# Shaping a nanobody against a BrnT family toxin

Our target is a BrnT family toxin from Acidobacteriota, or possibly one domain of it: MRFNYDKAKSERLRKKRGVGFEEVRELFYGPYYLDQILDEPEQWVAIGWVGAQLYSVVYEERTDENGLYYHLVTLWKATKAERLKYEEHS

Our binder starts as this nanobody: QLQLVESGGGLVQAGGSMRLSCAASGSISNIVMGWHRQAPGKQRELVAAIDIGETYYDDSVKGRFTISRDNTKNTVYLQMNSLKVEDTAVYYCAREYSIEIGEAAYWGQGTQVTVSS

In silico complex, binder last:
Amino acid sequence: MRFNYDKAKSERLRKKRGVGFEEVRELFYGPYYLDQILDEPEQWVAIGWVGAQLYSVVYEERTDENGLYYHLVTLWKATKAERLKYEEHS
Amino acid sequence: QLQLVESGGGLVQAGGSMRLSCAASGSISNIVMGWHRQAPGKQRELVAAIDIGETYYDDSVKGRFTISRDNTKNTVYLQMNSLKVEDTAVYYCAREYSIEIGEAAYWGQGTQVTVSS
Repeated sequence: MRFNYDKAKSERLRKKRGVGFEEVRELFYGPYYLDQILDEPEQWVAIGWVGAQLYSVVYEERTDENGLYYHLVTLWKATKAERLKYEEHS
Repeated sequence: QLQLVESGGGLVQAGGSMRLSCAASGSISNIVMGWHRQAPGKQRELVAAIDIGETYYDDSVKGRFTISRDNTKNTVYLQMNSLKVEDTAVYYCAREYSIEIGEAAYWGQGTQVTVSS
């Protein structure tokens, strides 16, 4: 899967929330819970592991001349409610 | 995306009260709504948020501010009591990603609140 994102935001997120977009890509190669969080623009939240910590990442599906890619919007350490969703559906 | 229009801001004396309103263009009953503020030269910060059955308040406003909503009018309110000069900011109504995180998916144009001593 190809990914795109704001590199400056990735650095702010890493400092504040523990990982940036570069690290959170790991989440998509393991088991994750998926839900649609916004309908316009269409945005999805994926809850899954980055190392030993559960994270939530918001992304959009986009297309360019090379096909489908994920635009990563933001991320945070999974809340208690999101951890429960992950556990109930894993 | 909902259109969010804030109103009710203005000038108020320290110790006074003010109620902000946020009219949404559609239903807010199943989404997380919140209020952020941005003081001059500061970053935007989450003030309060409301979800089904729960609310969040920043420690700086606890006991003084109350978030509420009227789902039949698609309107969110922020009741602000015991106002301080430090509460001076542009206040933005927002749709939140989550009640605990404080990151908005989108927000309105804002309404100015100025608290004078």

The site centers on the target's strands, where Ile37, Leu38, Val58 and Trp76 offer nonpolar surface alongside polar Gln43. Nearby are its Arg17, in a helix, and Thr79, in a loop leading into another helix.

The nanobody begins by engaging this site through its CDR3 loop. Its Arg95 and Ala105 rest on target Leu38, its Tyr97 lies against the strands, its Glu100 and Ile101 meet target Thr79, and its Glu103 pairs with target Lys9 and Arg17.

Numbering runs sequentially along each chain, not by an antibody scheme. Every structure and outcome here is computed rather than measured.

## 1. Tyr97Leu/Glu100Asp/Ile101Leu/Glu103Ile

Against this target, Tyr97Leu/Glu100Asp/Ile101Leu/Glu103Ile is predicted to be about neutral. The binder gives up its salt bridges to target Lys9 and Arg17, its hydrogen bond to Gln43, and some packing. But the pose shifts: binder Arg95 lets go, the Asn30 backbone bonds to target Lys85, and binder Asp51 meets target Ala81, close to the like charge of Glu82. Gains may offset losses. The starting sequence remains our working design.

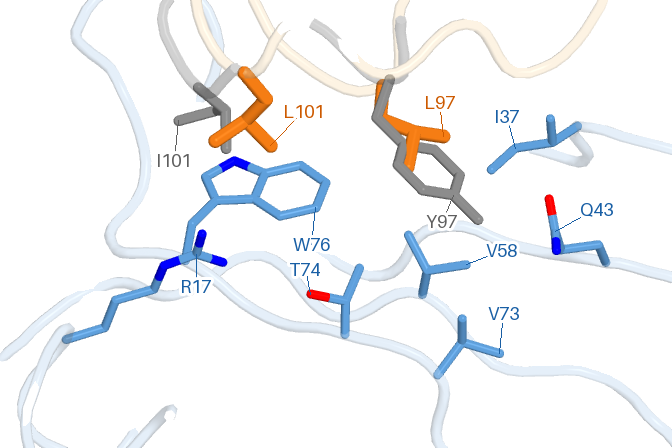
Tyr97Leu and Ile101Leu, with old side chains gray, new ones orange, and target residues including Gln43, Val58 and Trp76 blue. In every panel, a dashed line is a polar contact in that particular model; the discussion ignores those that don't recur across predictions.

## 2. Glu103Arg

The predicted effect of Glu103Arg on affinity is strongly detrimental. The binder's glutamate forms salt bridges with target Lys9 and Arg17 and a hydrogen bond with Thr74. With arginine, no reliable pose emerges, plausibly because a positive charge now faces two others.

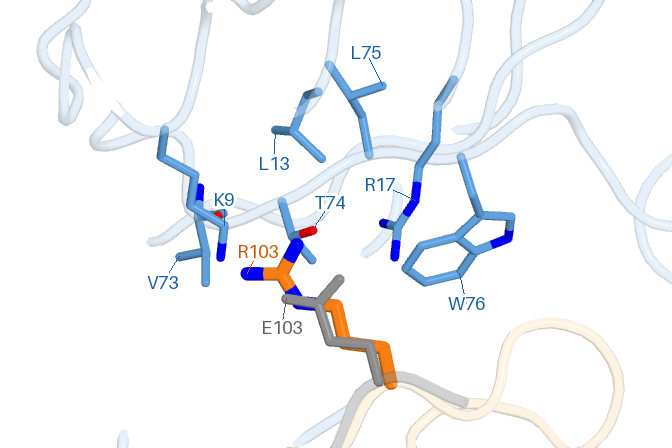
Glu103Arg, laid onto the working design's pose near target Lys9, Arg17 and Thr74.

## 3. Glu103Leu

What Glu103Leu does to predicted binding is weaken it sharply, leaving the nanobody's placement uncertain. Leucine brings no charge repulsion, so losing the polar contacts seems costly in itself. Variant 1 tolerates isoleucine here, but with three other mutations and a shifted pose.

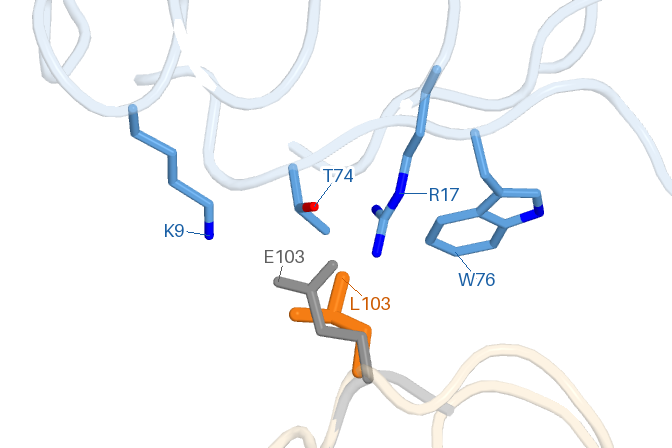
Glu103Leu, overlaid on the working pose beside target Lys9, Arg17 and Thr74.

## 4. Ile101Trp

Consider Ile101Trp. Relative to the working design, modelled affinity is greatly lowered. The binder's isoleucine nestles against target Trp76 and Thr79. An indole ring may be too large for that space, though we have no dependable pose to confirm it.

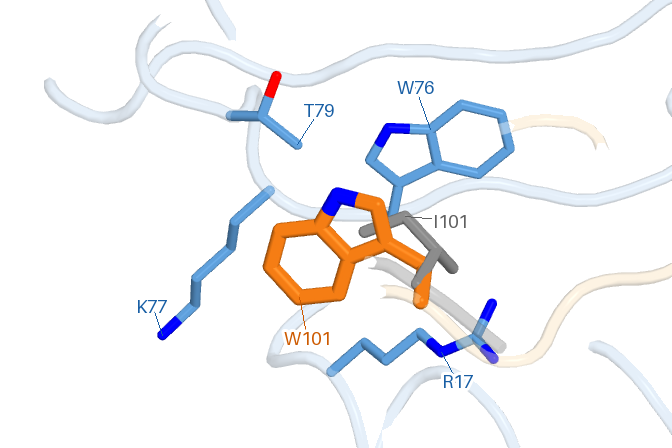
Ile101Trp, placed on the working pose with target Trp76, Lys77 and Thr79.

## 5. Tyr97Asn

For Tyr97Asn, the model expects binding to fall steeply. The binder's tyrosine touches target Ile37, Val58, Thr74 and Trp76 and hydrogen-bonds to Gln43. The variant finds no convincing placement, and small, polar asparagine probably cannot cover this largely nonpolar patch.

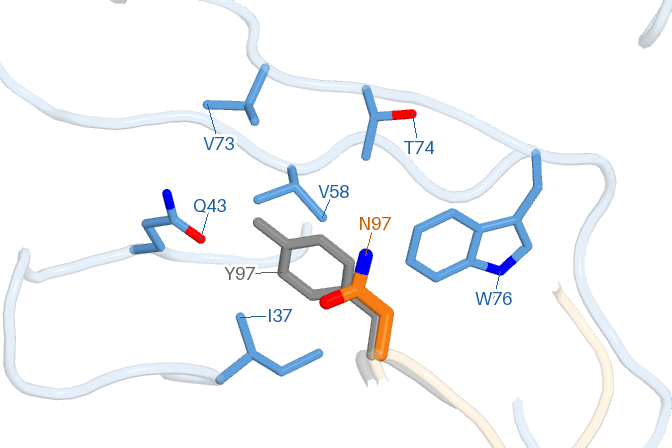
Tyr97Asn, laid onto the working pose among target Ile37, Gln43, Val58 and Trp76.

## 6. Arg95Tyr/Ile101Phe/Ala105Val/Tyr106Val

Arg95Tyr/Ile101Phe/Ala105Val/Tyr106Val is computed to be highly unfavorable against this target. In the working design, Arg95 bonds to the backbone of target Ile37, while binder Ala105 and, faintly, Tyr106 touch target Leu38. All three change along with binder Ile101, and the pose becomes uncertain, so we cannot single out a cause.

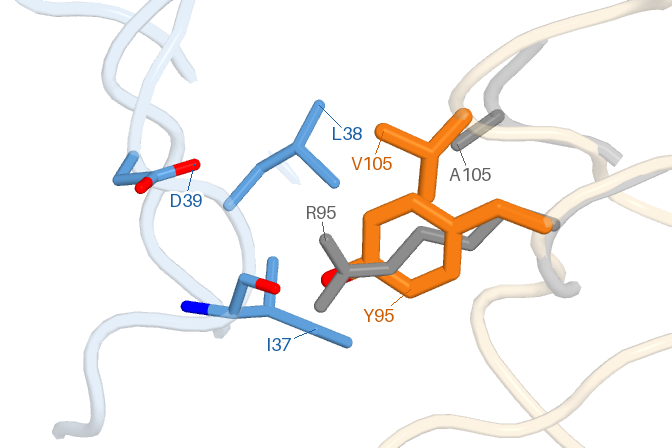
Arg95Tyr and Ala105Val, overlaid on the working pose near target Ile37, Leu38 and Asp39.

## 7. Arg95Lys/Tyr97Phe/Ala105Arg/Tyr106Phe

The expected effect of Arg95Lys/Tyr97Phe/Ala105Arg/Tyr106Phe on affinity is severely detrimental. Three of these look conservative, yet no trustworthy pose results. Binder Phe97 lacks the hydroxyl for bonding to target Gln43, and binder Arg105 would put a long, charged chain by target Leu38. Either could contribute, but neither is isolated.

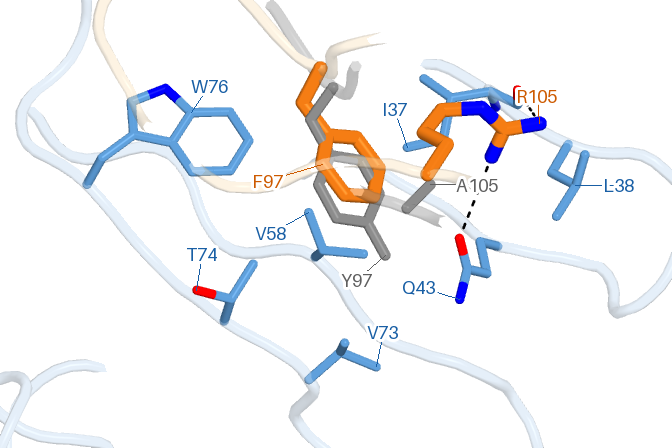
Tyr97Phe and Ala105Arg with target Ile37, Leu38, Gln43 and Trp76.

## 8. Arg95His

What Arg95His does to modelled binding is weaken it. Histidine still leans on target Leu38 but loses the bond to the Ile37 backbone, perhaps for lack of reach. Binder Tyr97 also stops packing against target Gln43. A new hydrogen bond from binder Tyr106 to the backbone of target Glu40 apparently does not compensate.

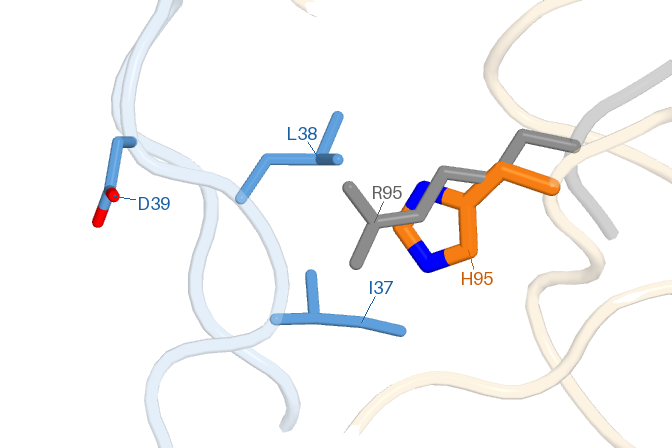
Arg95His beside target Ile37, Leu38 and Asp39.

## 9. Tyr97Gln

Now take Tyr97Gln. Predicted affinity drops far below that of the working design, with no settled pose. Glutamine is longer than asparagine and can hydrogen-bond, but that is evidently not enough. The likely deficit is again nonpolar contact with target Val58 and Trp76, which leucine retains in variant 1.

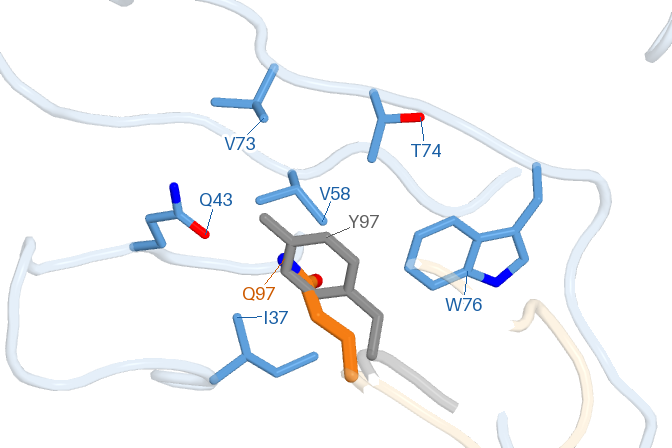
Tyr97Gln, placed on the working pose among target Ile37, Gln43, Val58 and Trp76.

## 10. Ile52Leu/Glu100Ala/Ile101Val/Glu103Asp

For Ile52Leu/Glu100Ala/Ile101Val/Glu103Asp, the model expects binding to rise. Binder Asp103 keeps the salt bridge to target Arg17 and the hydrogen bond to Thr74, though it loses Lys9. Binder Val101 stays on target Trp76 and adds a backbone hydrogen bond to Arg17. The binder's Ala100 and Val101 no longer touch target Thr79, and its Leu52, in CDR2, makes no lasting contact.

Shorter side chains may let the loop sit more snugly, but no single mutation can take the credit. All four enter the working design.

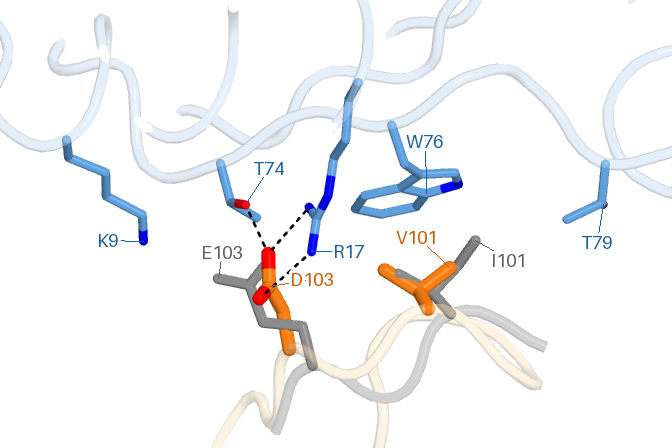
Glu103Asp and Ile101Val with target Lys9, Arg17, Thr74 and Trp76.

## 11. Arg95Leu

Against this target, Arg95Leu is predicted to be very unfavorable, and the complex loses any clear arrangement. Leucine could suit target Leu38, but its side chain cannot donate a hydrogen bond to the Ile37 backbone. Nonpolar contact alone seems insufficient here.

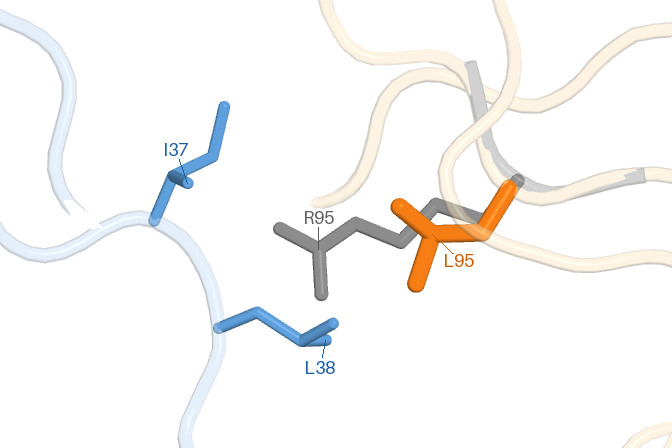
Arg95Leu next to target Ile37 and Leu38.

## 12. Ile31Leu/Glu96Asp/Ala100Glu/Asp103Glu

The computed effect of Ile31Leu/Glu96Asp/Ala100Glu/Asp103Glu on affinity is heavily detrimental, with no reliable pose. Of these binder residues, only Asp103 has steady contacts beforehand, with target Arg17 and Thr74. Both new glutamates are present in the starting design, so the contacts do not readily explain a loss this large.

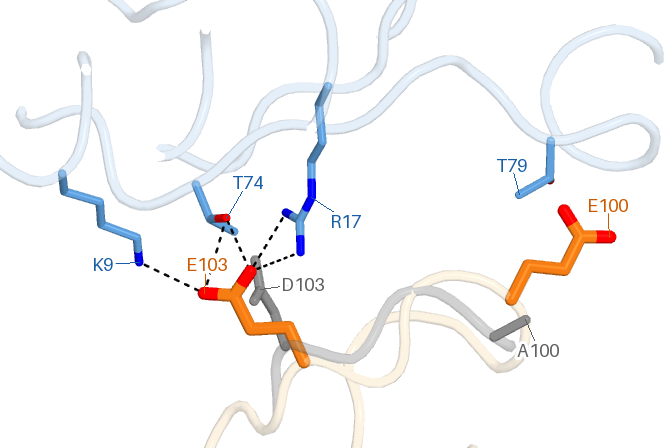
Asp103Glu and Ala100Glu with target Lys9, Arg17, Thr74 and Thr79.

## 13. Arg95Val

What Arg95Val is expected to do to binding is weaken it. Valine holds neither the bond to target Ile37 nor the contact with Leu38, presumably being too short as well as nonpolar. Why it costs less than leucine is unclear from the contacts. We keep arginine.

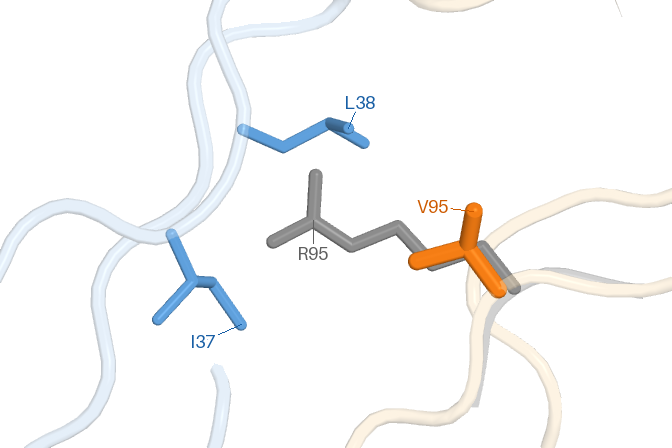
Arg95Val with target Ile37 and Leu38.

## 14. Val32Ala

Consider Val32Ala, in CDR1. Relative to the working design, predicted affinity is raised. Valine has no steady contact and alanine only grazes target Lys85, but the pose shifts. The backbones of binder Gln1 and Asn30 now bond to target Asp39 and Lys85 respectively, and binder Asp51 meets target Ala81.

Binder Tyr97 leaves target Thr74, and binder Arg95 trades its earlier contacts for a bond to the backbone of target Gln36. The benefit looks indirect, with less bulk perhaps allowing a different seating. We carry Ala32 forward.

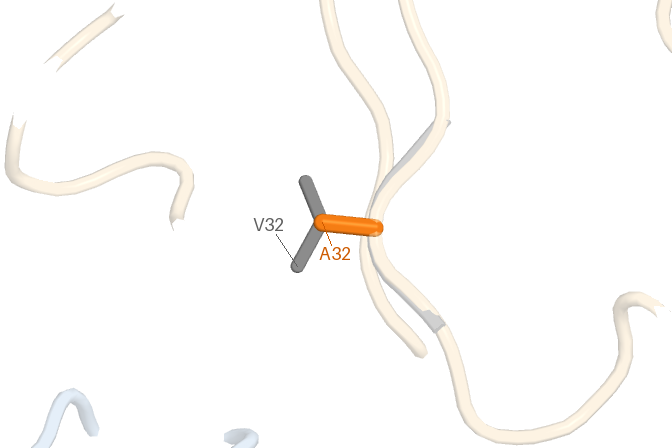
Val32Ala, with the earlier binder laid onto the new pose and no target residue near enough to draw.

## 15. Tyr106Thr

Tyr106Thr is modelled as strongly unfavorable against this target. In the shifted pose, the binder's tyrosine lies against target Ile37 and Leu38, whereas threonine merely brushes Leu38. Binder Ala105 picks up contact with both, but binder Arg95 loses its bond to target Gln36. The ring may both cover this nonpolar pair and help position the arginine, and it stays in the working design.

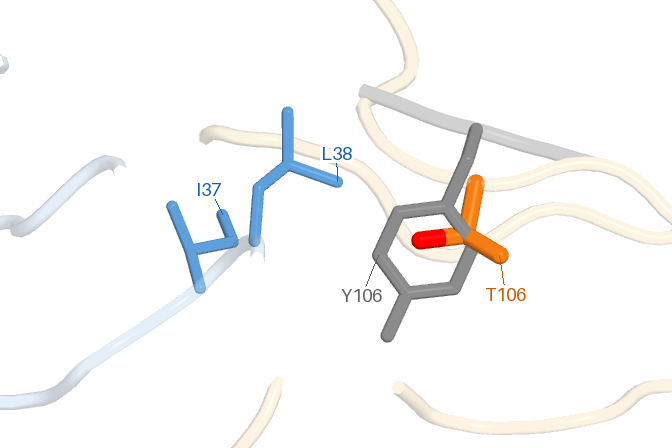
Tyr106Thr beside target Ile37 and Leu38.

## 16. Asn30Leu

For Asn30Leu, the model expects binding to rise. The hydrogen bond to target Lys85 uses the binder's backbone and survives the swap, while leucine adds packing against target His89. That extra contact with the helix is the likely benefit, and we keep the mutation.

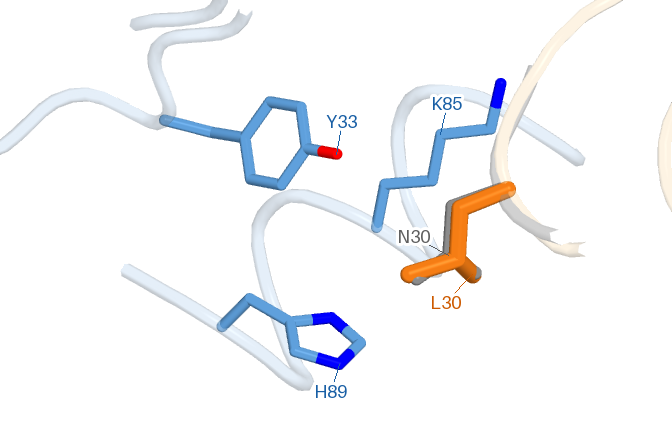
Asn30Leu with target Tyr33, Lys85 and His89.

## What this target wants from a binder

The best design carries Asn30Leu/Val32Ala/Ile52Leu/Glu100Ala/Ile101Val/Glu103Asp. Its interface is confidently modelled, and its predicted binding is far better than at the start.

Here is its sequence: QLQLVESGGGLVQAGGSMRLSCAASGSISLIAMGWHRQAPGKQRELVAAIDLGETYYDDSVKGRFTISRDNTKNTVYLQMNSLKVEDTAVYYCAREYSIAVGDAAYWGQGTQVTVSS

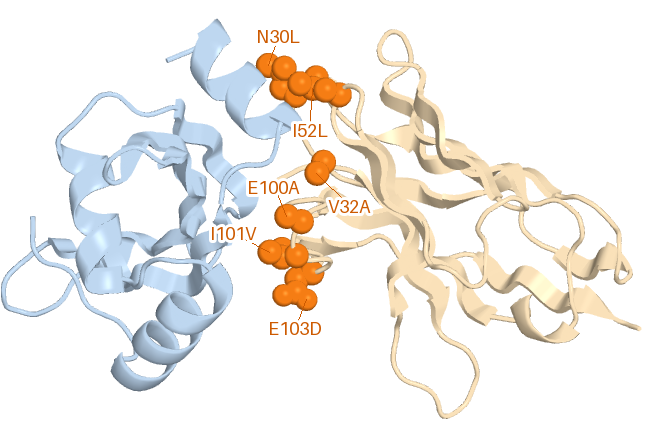
The whole final complex, with the target pale blue, the binder pale orange, and side chains that differ from the start as orange spheres.

On the target's strands, the predictions favor nonpolar cover with well-placed polar groups. Binder Tyr97 spans target Ile37, Val58 and Trp76 and bonds to Gln43, while binder Tyr106 covers target Ile37 and Leu38. The binder's long, positive Arg95 reaches target Asp35 and the Gln36 backbone. Its compact Val101 rests on target Trp76, and its Ser98 hydrogen-bonds to target Trp76 and Glu82.

Toward the target's Lys80 to His89 helix, they favor a small residue at binder position 32 and a nonpolar one at 30. The binder's Asp51, Leu52 and Glu54 also line this helix, with Asp51 forming a salt bridge to target Lys85.

The predictions argue against polar amides at binder position 97, tryptophan at 101, shorter replacements for Arg95, and threonine at 106. In the original pose they also favor an acid at 103 over arginine or leucine, although Asp103 is not among the final contacts. So when the pose moves, check again which side chains carry the interface.